The starting design is a small helical minibinder of 78 residues, set against the bifunctional protein FolD from Lactobacillaceae, an enzyme of folate metabolism. Every structure and every outcome described here is computed by structure prediction; none of it is measured.

The target sequence: MAEIIDGRTIAKELRTAVSQQTERLAQVGVKAGLAVILVGDDPASQIYVRNKERAAKKVGVVAETLHYPTTVTQAELLTKIDYLNQNPTVDAILVQSPLPAHINEETIQAAISPAKDVDGFHPENIGRLFAGRNEFYPVANTPRGVMTMLAHEGVSLDGKNAVVIGRSILVGRPMFALLAKAGATVSLLHRGTPSALKRQLVQAADIVVVAAGHPNLLKGEDIKPGAVVIDVGINRMDDGSLVGDVDFQAVSQLASKITPVPGGVGPMTIATLLETTVELAARHHGIELEQGWQNI
The starting design: EVKFTEEEIEKIREASEKLKAANKELAEELLEVAEDSDKFAAVMSRAIKTIGRIIKEPGMEEVVETLLDKFFEVYPQF

Predicted structure:
């Protein structure tokens, strides 16, 4: 039976470290600032934004939500983003998806300063990630959170064989880049990968990250015994239950370590968002944070 | 199975009562969340809409915290 990678506990440890860091920044007059742009009245978007505000408050990040009606124009949003880019009290800017159809999300993401791009969506930061740059830059929160979990669990990546299933800009592509930077041999699989090749590559993998959005895609017989399995998928079933992309019961019998759904990767995303916010705040004020300042 | 505690259900009922004059439909929807609490995950789509609307209501802060705690026990997010 696999050891469970408990994302709730790891996220709590990370939030505690962030809270201690915001206290240290406050002692020298620095208050980390997070601006959240919310457009329209989508109930799910409001829930996610409120939770980001809650989480920020609990760790000492000053969060402000800028709520606009659905009728706001792209030009008006770009003007507000320019203001936030120039505002020294704002260290991190994010725009809650989805945006109304008349607003181009890519245009909005590219308008956020790379120095405040807490979601890691700005092309400059994506370029730094792809290039494996060693300086600090924001990275998408979910894949960064996965790397934190792997490090927390003592999973060695250098020289290991890794498979990422799913190639989205949100998870799969950043995971490919992060694992390669860490010294893994990485295969990026997707719907176009022939089944026989997928089976061969997954069966050879020491680490398998699944972010396909397909319930129970990864089966027990697909992995080699002792693999580390990271389930990024969150799928809502007709009965309202949540399942991941991994057949948890079957895979946990062969894996050495496995994330559950819920309680695995998901909790890491907001904790990582706040981690990045504090790092940006420190950077904007010329304060160096030691490598590994999170001590988790 | 995620369930509301007796104390949490009472908070939800109190919030529904406060909301009746301003928004009867929403007050009734909120009360249904309390009465169907053992089904919370199963009716998530409806719960999302109710929570999203309650977030905007003044004076609902305590019940919003309760609802969000339960929501994110079920749906860890992005």
């Amino acid at each position: 039976m696999a050891e469970i990678i408990d994302g709730r506990t790891i996220a709590k440890e990370l939030r505690t470290a962030v809270s201690q860091q915001t206290e240290r920044l406050a002692q020298v007059g620095v208050k980390a600032g997070l601006a959240v742009i919310l457009v329209g009245d989508d109930p799910a978007s409001q829930i996610y934004v409120r939770n980001k505000e809650r989480a920020a408050k609990k760790v000492g990040v000053v969060a402000e939500t800028l709520h606009y009606p659905t009728t706001v124009t792209q030009a008006e949003l770009l003007t507000k983003i320019d203001y936030l880019n120039q505002n020294p009290t704002v260290d991190a800017i994010l725009v809650q998806s989805p945006l109304p159809a008349h607003i181009n999300e890519e245009t909005i993401q590219a308008a956020i300063s790379p120095a405040k791009d807490v979601d890691g969506f700005h092309p400059e930061n994506i370029g730094r990630l792809f290039a494996g740059r060693n300086e600090f830059y924001p990275v998408a929160n979910t894949p960064r959170g996965v790397m934190t979990m792997l490090a927390h669990e003592g999973v060695s990546l250098d020289g290991k064989n890794a498979v990422v299933i799913g190639r989205s800009i949100l998870v799969g592509r950043p995971m490919f880049a992060l694992l390669a930077k860490a010294g893994a041999t990485v295969s990026l699989l997707h719907r176009g990968t022939p089944s026989a090749l997928k089976r061969q590559l997954v069966q050879a993998a020491d680490i398998v990250v699944v972010a396909a959005g397909h319930p129970n895609l990864l089966k027990g017989e697909d992995i080699k015994p002792g693999a580390v399995v990271i389930d990024v998928g969150i799928n809502r079933m007709d009965d309202g239950s949540l399942v991941g992309d991994v057949d948890f019961q079957a895979v946990s019998q062969l894996a050495s370590k496995i994330t559950p759904v819920p309680g695995g990767v998901g909790p890491m995303t907001i904790a990582t968002l706040l981690e990045t916010t504090v790092e940006l705040a420190a950077r904007h004020h010329g304060i160096e944070l030691e490598q590994g300042w999170q001590n988790i | 199975e995620v369930k509301f505690t007796e104390e949490e259900i009472e908070k939800i009922r109190e919030a529904s009562e406060k909301l009746k004059a301003a928004n009867k439909e929403l007050a009734e929807e909120l009360l249904e969340v309390a009465e169907d609490s053992d089904k919370f995950a199963a009716v998530m789509s409806r719960a999302i809409k109710t929570i999203g609307r309650i977030i905007k209501e003044p004076g609902m802060e305590e019940v919003v915290e309760t609802l969000l705690d339960k929501f994110f026990e079920v749906y860890p997010q992005f």

In the predicted complex, the binder lays its last two helices and its C-terminal tail on the target. On helix 3, Ile48, Ile51 and Ile55 rest on a patch around the target's Pro43, Ala44, Ile47 and Arg50, while Met44 lies on the target's Arg236 and Lys56 pairs with its Asp41. On helix 4, Glu65 and Asp69 form salt bridges with the target's Arg54, and Phe71 and Phe72 cover its Ile47. The tail, Tyr75 to Phe78, reaches the target's Tyr48, Leu242, Pro262 and Pro267. Each mutant below is compared with the working design, meaning the best one so far.

Does putting aspartate in place of Glu1 and glutamate in place of Asp69 raise, lower or preserve predicted binding to the target? It raises it, by a large margin, and both substitutions join the working design. Residue 1, in the N-terminal loop, goes from no lasting contact to a faint one with the target's Pro260. At 69, on helix 4, aspartate's salt bridge with the target's Arg54 becomes a salt bridge with Lys58, with the side chain still lying against Arg54. Glutamate's extra length may help it reach Lys58, but the binder also shifts, and the two substitutions are not separated.

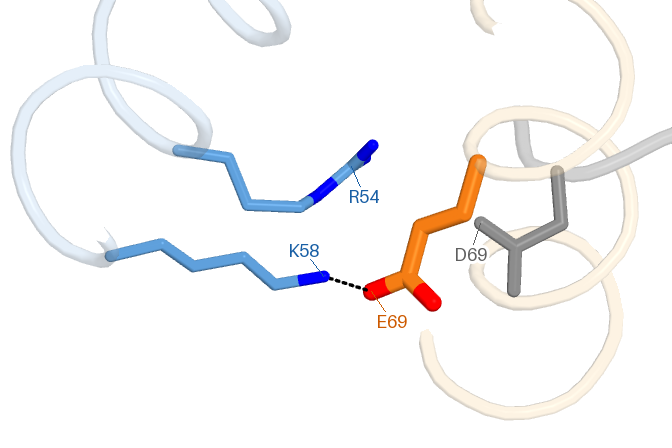
Glutamate in place of Asp69, with the old side chain in gray, the new one in orange and the target's Arg54 and Lys58 in blue. In every panel, a dashed line is a polar contact in that particular model; the discussion ignores those that don't recur across predictions.

Is predicted binding preserved in the mutant with aspartate in place of Lys70 and phenylalanine in place of Tyr75? No, it is greatly reduced, and the working design stands. Lys70, on helix 4, sits near the target's Arg8, which shares its positive charge; Tyr75, in the tail, lies against Ile234 and Leu242. The model cannot place this mutant with confidence, so there are no new contacts to read. The old ones do not explain the fall: on charge alone, aspartate should suit Arg8 better.

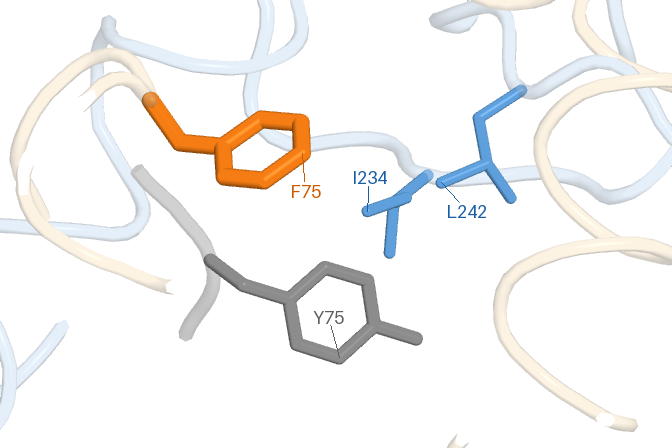
Phenylalanine in place of Tyr75, drawn in the earlier design's pose, with the target's Ile234 and Leu242.

A quick question: do lysine in place of Glu61 and glutamate in place of Gln77 make the binder bind better, as predicted? No, it is expected to bind far worse, and neither is kept. Glu61, on helix 4, holds a salt bridge with the target's Arg50; lysine there has no lasting contact. In the tail, Gln77 loses its hydrogen bonds around the target's Tyr48 and Asn51, and glutamate settles instead among Ile234, Pro262, Gly266 and Pro267. Setting lysine's positive charge near Arg50 is a likely part of the trouble, though the pair is not separated.

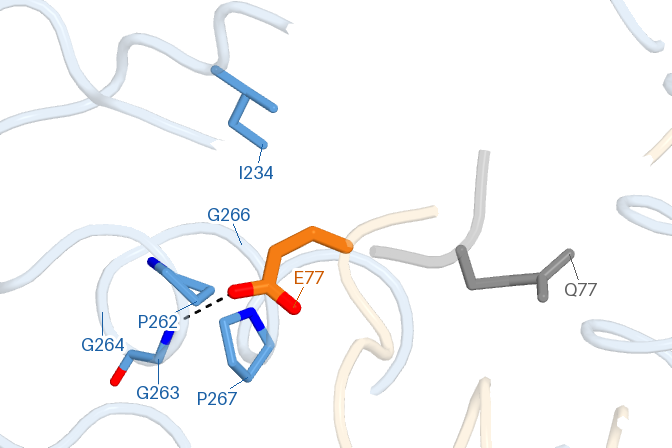
Glutamate in place of Gln77, with the old binder laid onto the new pose, near the target's Ile234, Pro262, Gly263, Gly264, Gly266 and Pro267.

Suppose we need a binder at least as good as the working design. Does the mutant with glutamine in place of Glu65 and histidine in place of Tyr75 clear that bar? Yes, it is predicted to surpass it plainly, and both substitutions are carried forward. On helix 4, Glu65 gives up salt bridges with the target's Arg50 and Arg54, and glutamine makes a hydrogen bond to Arg50. In the tail, residue 75 keeps Leu242 and trades Ile234 for Pro262. The binder also shifts, bringing Val2 onto Arg8. The contacts do not show which change matters more, or why losing two salt bridges costs so little.

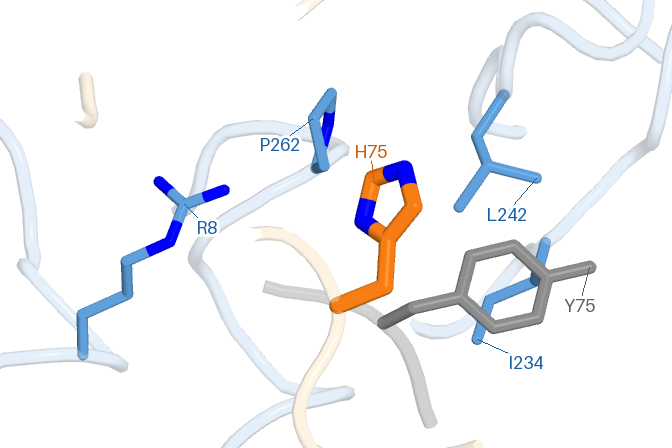
Histidine in place of Tyr75, with the target's Arg8, Ile234, Leu242 and Pro262.

Do tyrosine in place of His75 and leucine in place of Phe78 raise, lower or preserve predicted binding? They lower it, by a large margin, so histidine and phenylalanine stay. Tyr75 touches the same target residues as the histidine, Leu242 and Pro262. Phe78, at the very end of the tail, spans the target's Tyr48 and Leu242, while leucine keeps only Tyr48. Leucine's smaller, non-aromatic side chain may cover less here, but the tyrosine could share the blame.

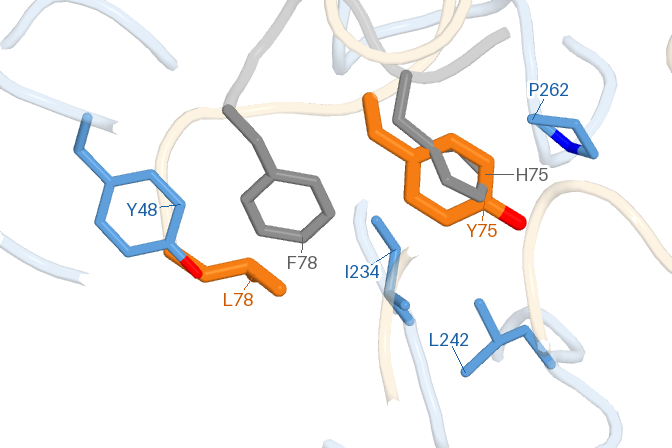
Leucine in place of Phe78 and tyrosine in place of His75, with the old binder laid onto the new pose, near the target's Tyr48, Ile234, Leu242 and Pro262.

Is predicted binding preserved in the mutant with isoleucine in place of Val2? No, it is strongly reduced, and valine stays. Val2, in the N-terminal loop, lies against the target's Arg8; isoleucine only grazes it, and the binder shifts. Some contacts are gained, including a hydrogen bond from Gln65 to the target's Arg54, yet they do not make up the loss. Isoleucine is just slightly larger than valine, so the space beside Arg8 may be tight. This substitution is tested alone, so the fall belongs to it.

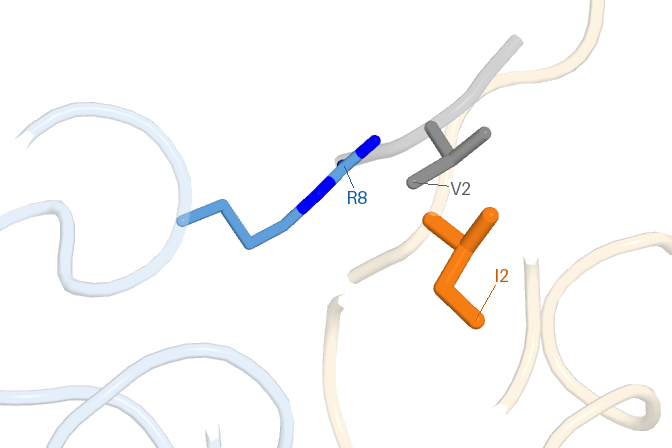
Isoleucine in place of Val2, beside the target's Arg8.

Quick question: does aspartate in place of Gln65 make the binder bind the target better, as modelled? No, predicted binding is far worse, and glutamine stays. Gln65 hydrogen-bonds to the target's Arg50 from helix 4. With aspartate the model finds no trustworthy placement. Its negative charge should suit an arginine, so its shorter side chain is the likelier problem: it may not reach.

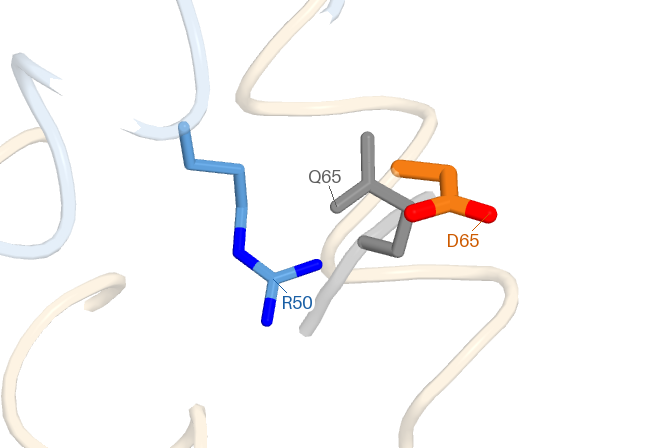
Aspartate in place of Gln65, drawn in the earlier design's pose, with the target's Arg50.

We want a binder that at least equals the working design. Does the mutant with isoleucine in place of Val2 and tyrosine in place of His75 manage it? No, it is predicted to fall far short, and nothing changes in the working design. Ile2 now has no lasting contact with the target, and Tyr75 leaves Pro262 for Ile234 while keeping Leu242. Isoleucine at 2 already fails alone in the predictions; tyrosine at 75 does not rescue it.

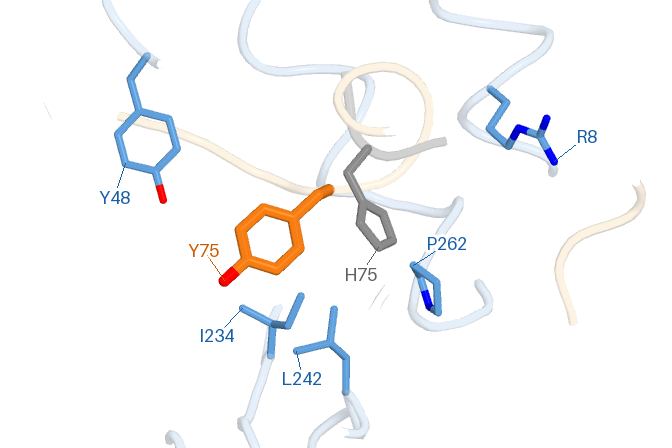
Tyrosine in place of His75, with the target's Arg8, Tyr48, Ile234, Leu242 and Pro262.

Does methionine in place of Ser45 raise, lower or preserve predicted binding? It raises it plainly, and methionine joins the working design. Ser45, on helix 3, rests only on the target's Gly240. Met45 keeps that contact and adds Arg236, which it also meets through a hydrogen bond from its own backbone. Methionine's longer, nonpolar side chain probably covers more surface. With no other substitution present, the gain is its own.

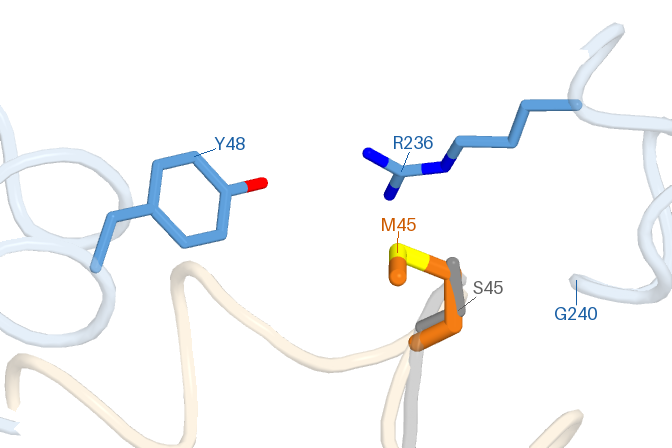
Methionine in place of Ser45, with the target's Tyr48, Arg236 and Gly240.

Is predicted binding preserved in the mutant with glutamine in place of Val43 and asparagine in place of Lys56? No, it drops a long way, and both are dropped. Val43, on helix 3, has a faint contact with the target's Asp239 that glutamine loses. Asn56, further along the helix, keeps the hydrogen bond that Lys56 makes to the target's Gln46. The binder shifts, and Val2 and Ala42 lose their places on the target. The contacts do not say which substitution drives that.

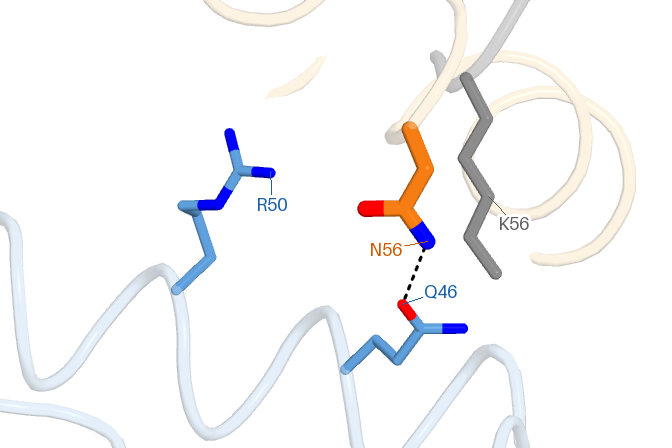
Asparagine in place of Lys56, with the target's Gln46 and Arg50.

Quick question: do methionine in place of Asp1 and tyrosine in place of His75 improve predicted binding? No, they make it much worse, and the working design is unchanged. Asp1 lightly touches the target's Arg8, and His75 lies on Leu242 and Pro262. The mutant has no reliable predicted placement. Methionine removes a negative charge near an arginine, which may hurt, but the pair leaves this open.

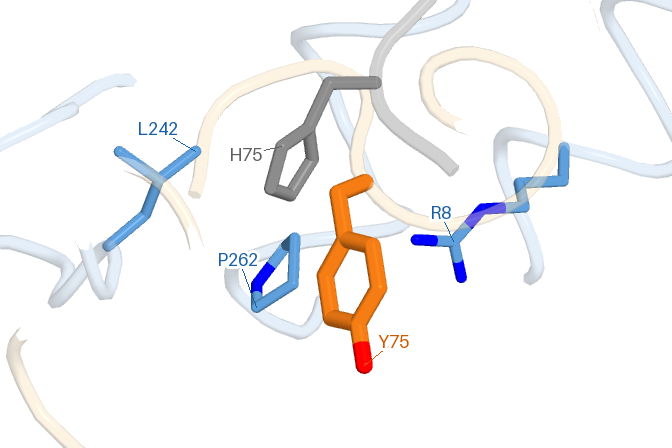
Tyrosine in place of His75, drawn in the earlier design's pose, with the target's Arg8, Leu242 and Pro262.

Again the bar is the working design. Does the mutant with asparagine in place of Met45 and tyrosine in place of His75 clear it? No, it is predicted to land far below, and Met45 and His75 remain. Asparagine gives up methionine's long nonpolar reach over the target's Arg236 and Gly240, and the model loses confidence in the pose. That alone hardly explains so large a fall, since serine, also small and polar, serves at 45 in an earlier working design.

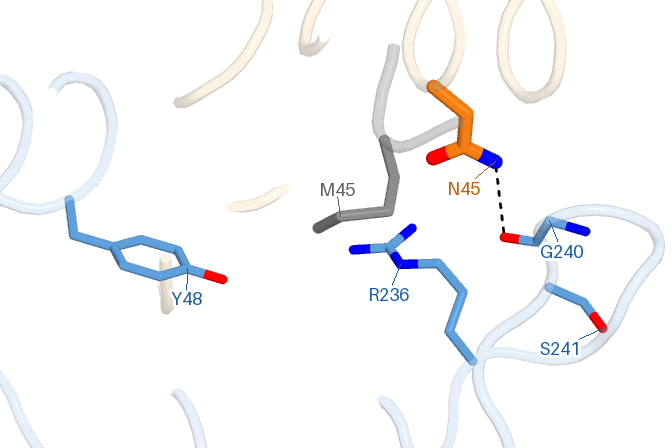
Asparagine in place of Met45, with the target's Tyr48, Arg236, Gly240 and Ser241.

Does lysine in place of Ala42 raise, lower or preserve predicted binding? It lowers it greatly, and alanine stays. Ala42, on helix 3, sits against the target's Gly240 and Ser241; with lysine, no dependable pose emerges. A long, charged side chain probably has no room where a small one sits so close. Here too the substitution stands alone.

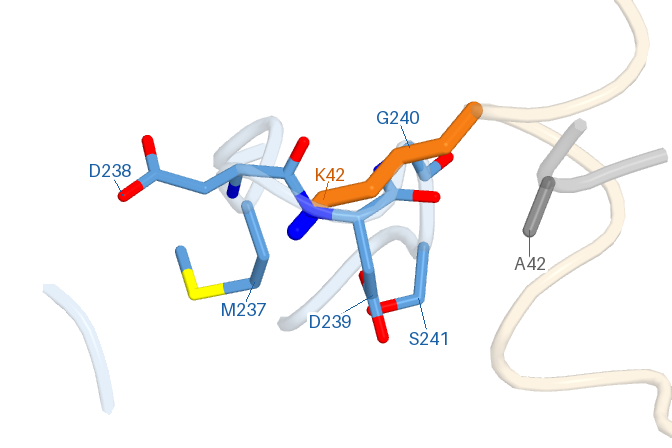
Lysine in place of Ala42, drawn in the earlier design's pose, with the target's Met237, Asp238, Asp239, Gly240 and Ser241.

Is predicted binding preserved in the mutant with tyrosine in place of Ile51 and aspartate in place of Lys56? No, it is sharply reduced, and neither is kept. Ile51 makes slight contact with the target's Ile47, and Lys56 hydrogen-bonds to Gln46, both from helix 3. The mutant cannot be placed with confidence. Tyrosine's bulk may crowd the helix, but aspartate may matter as much.

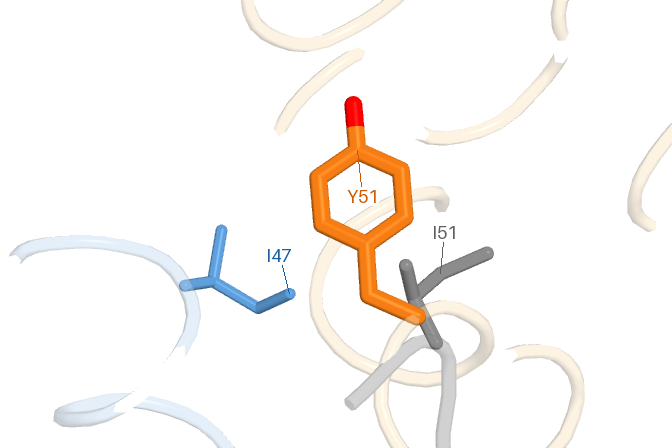
Tyrosine in place of Ile51, drawn in the earlier design's pose, with the target's Ile47.

Quick question: does phenylalanine in place of Lys56 give better predicted binding? No, it is far worse, and lysine stays. Phenylalanine's side chain cannot form the hydrogen bond that Lys56 makes to the target's Gln46, which may be why the model no longer settles on a pose. This time nothing else is changed.

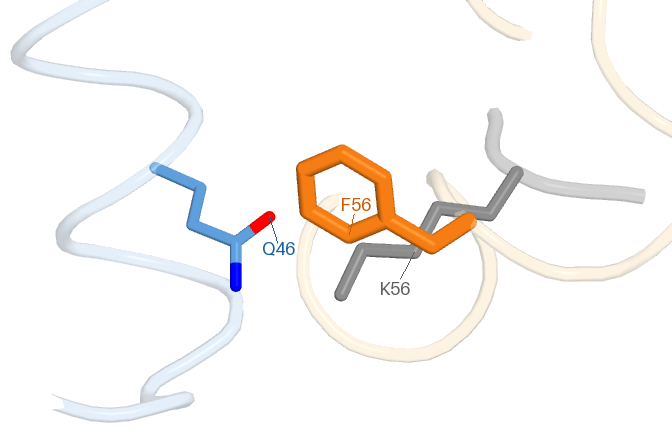
Phenylalanine in place of Lys56, drawn in the earlier design's pose, with the target's Gln46.

Does the mutant with methionine in place of Glu73 and glutamate in place of Gln77 at least match the working design? No, it falls well short in the predictions, and both are set aside. Glu73, at the end of helix 4, lightly touches the target's Arg8, and Gln77 rests on Gly266. No firm pose replaces them. Methionine loses a charge opposite to arginine's, a possible but unseparated cause.

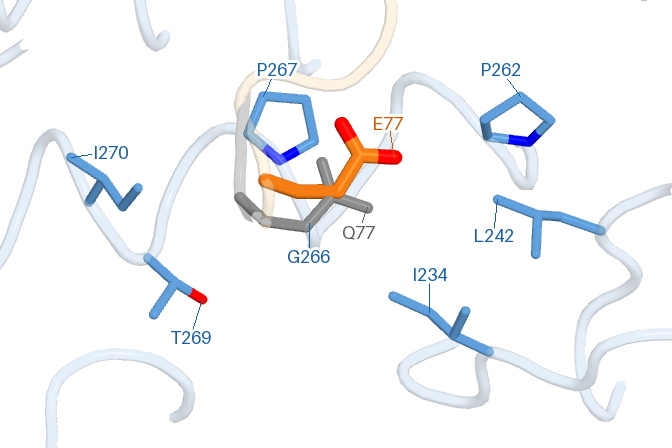
Glutamate in place of Gln77, with the target's Ile234, Leu242, Pro262, Gly266, Pro267, Thr269 and Ile270.

Do alanine in place of Arg46 and valine in place of Leu68 raise, lower or preserve predicted binding? They lower it by a wide margin, and neither is adopted. Arg46, on helix 3, lies against the oppositely charged Asp239 of the target, and Leu68, on helix 4, covers Ile47. Both replacements are shorter and probably reach less, but the model gives no sure pose, and the shares cannot be divided.

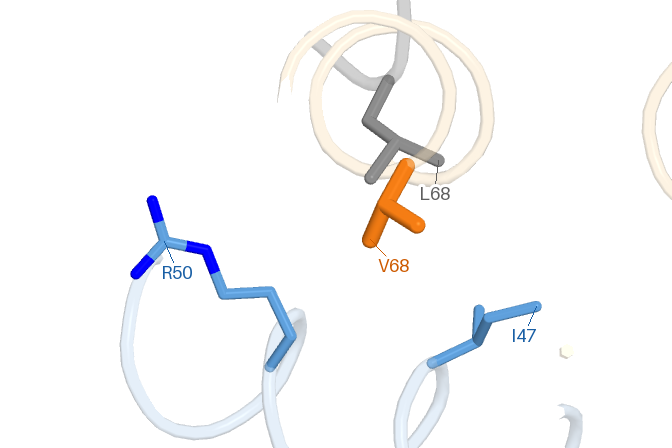
Valine in place of Leu68, with the target's Ile47 and Arg50.

The best design overall is therefore the one that gains Met45, and it is predicted to bind far better than the starting design. It differs from the start at five positions: Asp1, Met45, Gln65, Glu69 and His75.

The final design: DVKFTEEEIEKIREASEKLKAANKELAEELLEVAEDSDKFAAVMMRAIKTIGRIIKEPGMEEVVQTLLEKFFEVHPQF

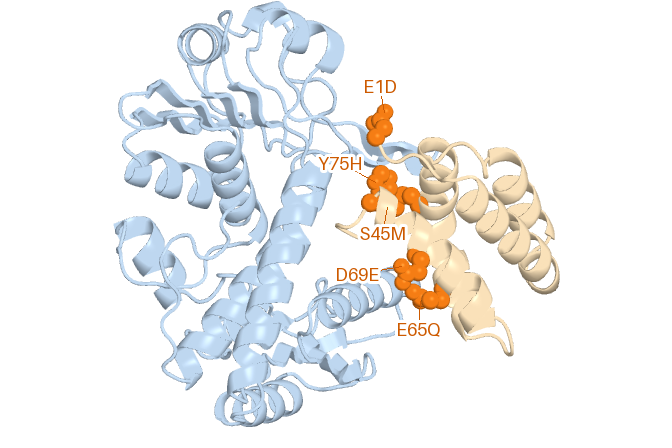
The whole final complex, with the target in pale blue, the binder in pale orange and the side chains that differ from the start as orange spheres.

What does this target want from a binder? The predictions favor a close, small contact at 42, where alanine meets Gly240 and Ser241, and a long nonpolar side chain at 45, over Arg236 and Gly240. At 2 they favor valine against Arg8, not the slightly larger isoleucine. The target's Arg50, Arg54 and Lys58 call for acidic or hydrogen-bonding partners of the right length: Glu61, Gln65 and Glu69. Aspartate fails alone at 65, while the cases for glutamate at 61 and 69 rest on paired changes. Lys56 is best left to meet Gln46, since phenylalanine fails there alone.

In the tail, His75 and Phe78 cover Leu242, with His75 also on Pro262 and Phe78 on Tyr48. Every attempt to change them from the working design is predicted to lose, but always in company, so that advice is softer. The same doubt covers keeping Arg46 near Asp239, Leu68 on Ile47 and Gln77 by Gly266. Above all, the predictions warn against a bulky charge at 42, extra size at 2 and a shortened side chain at 65.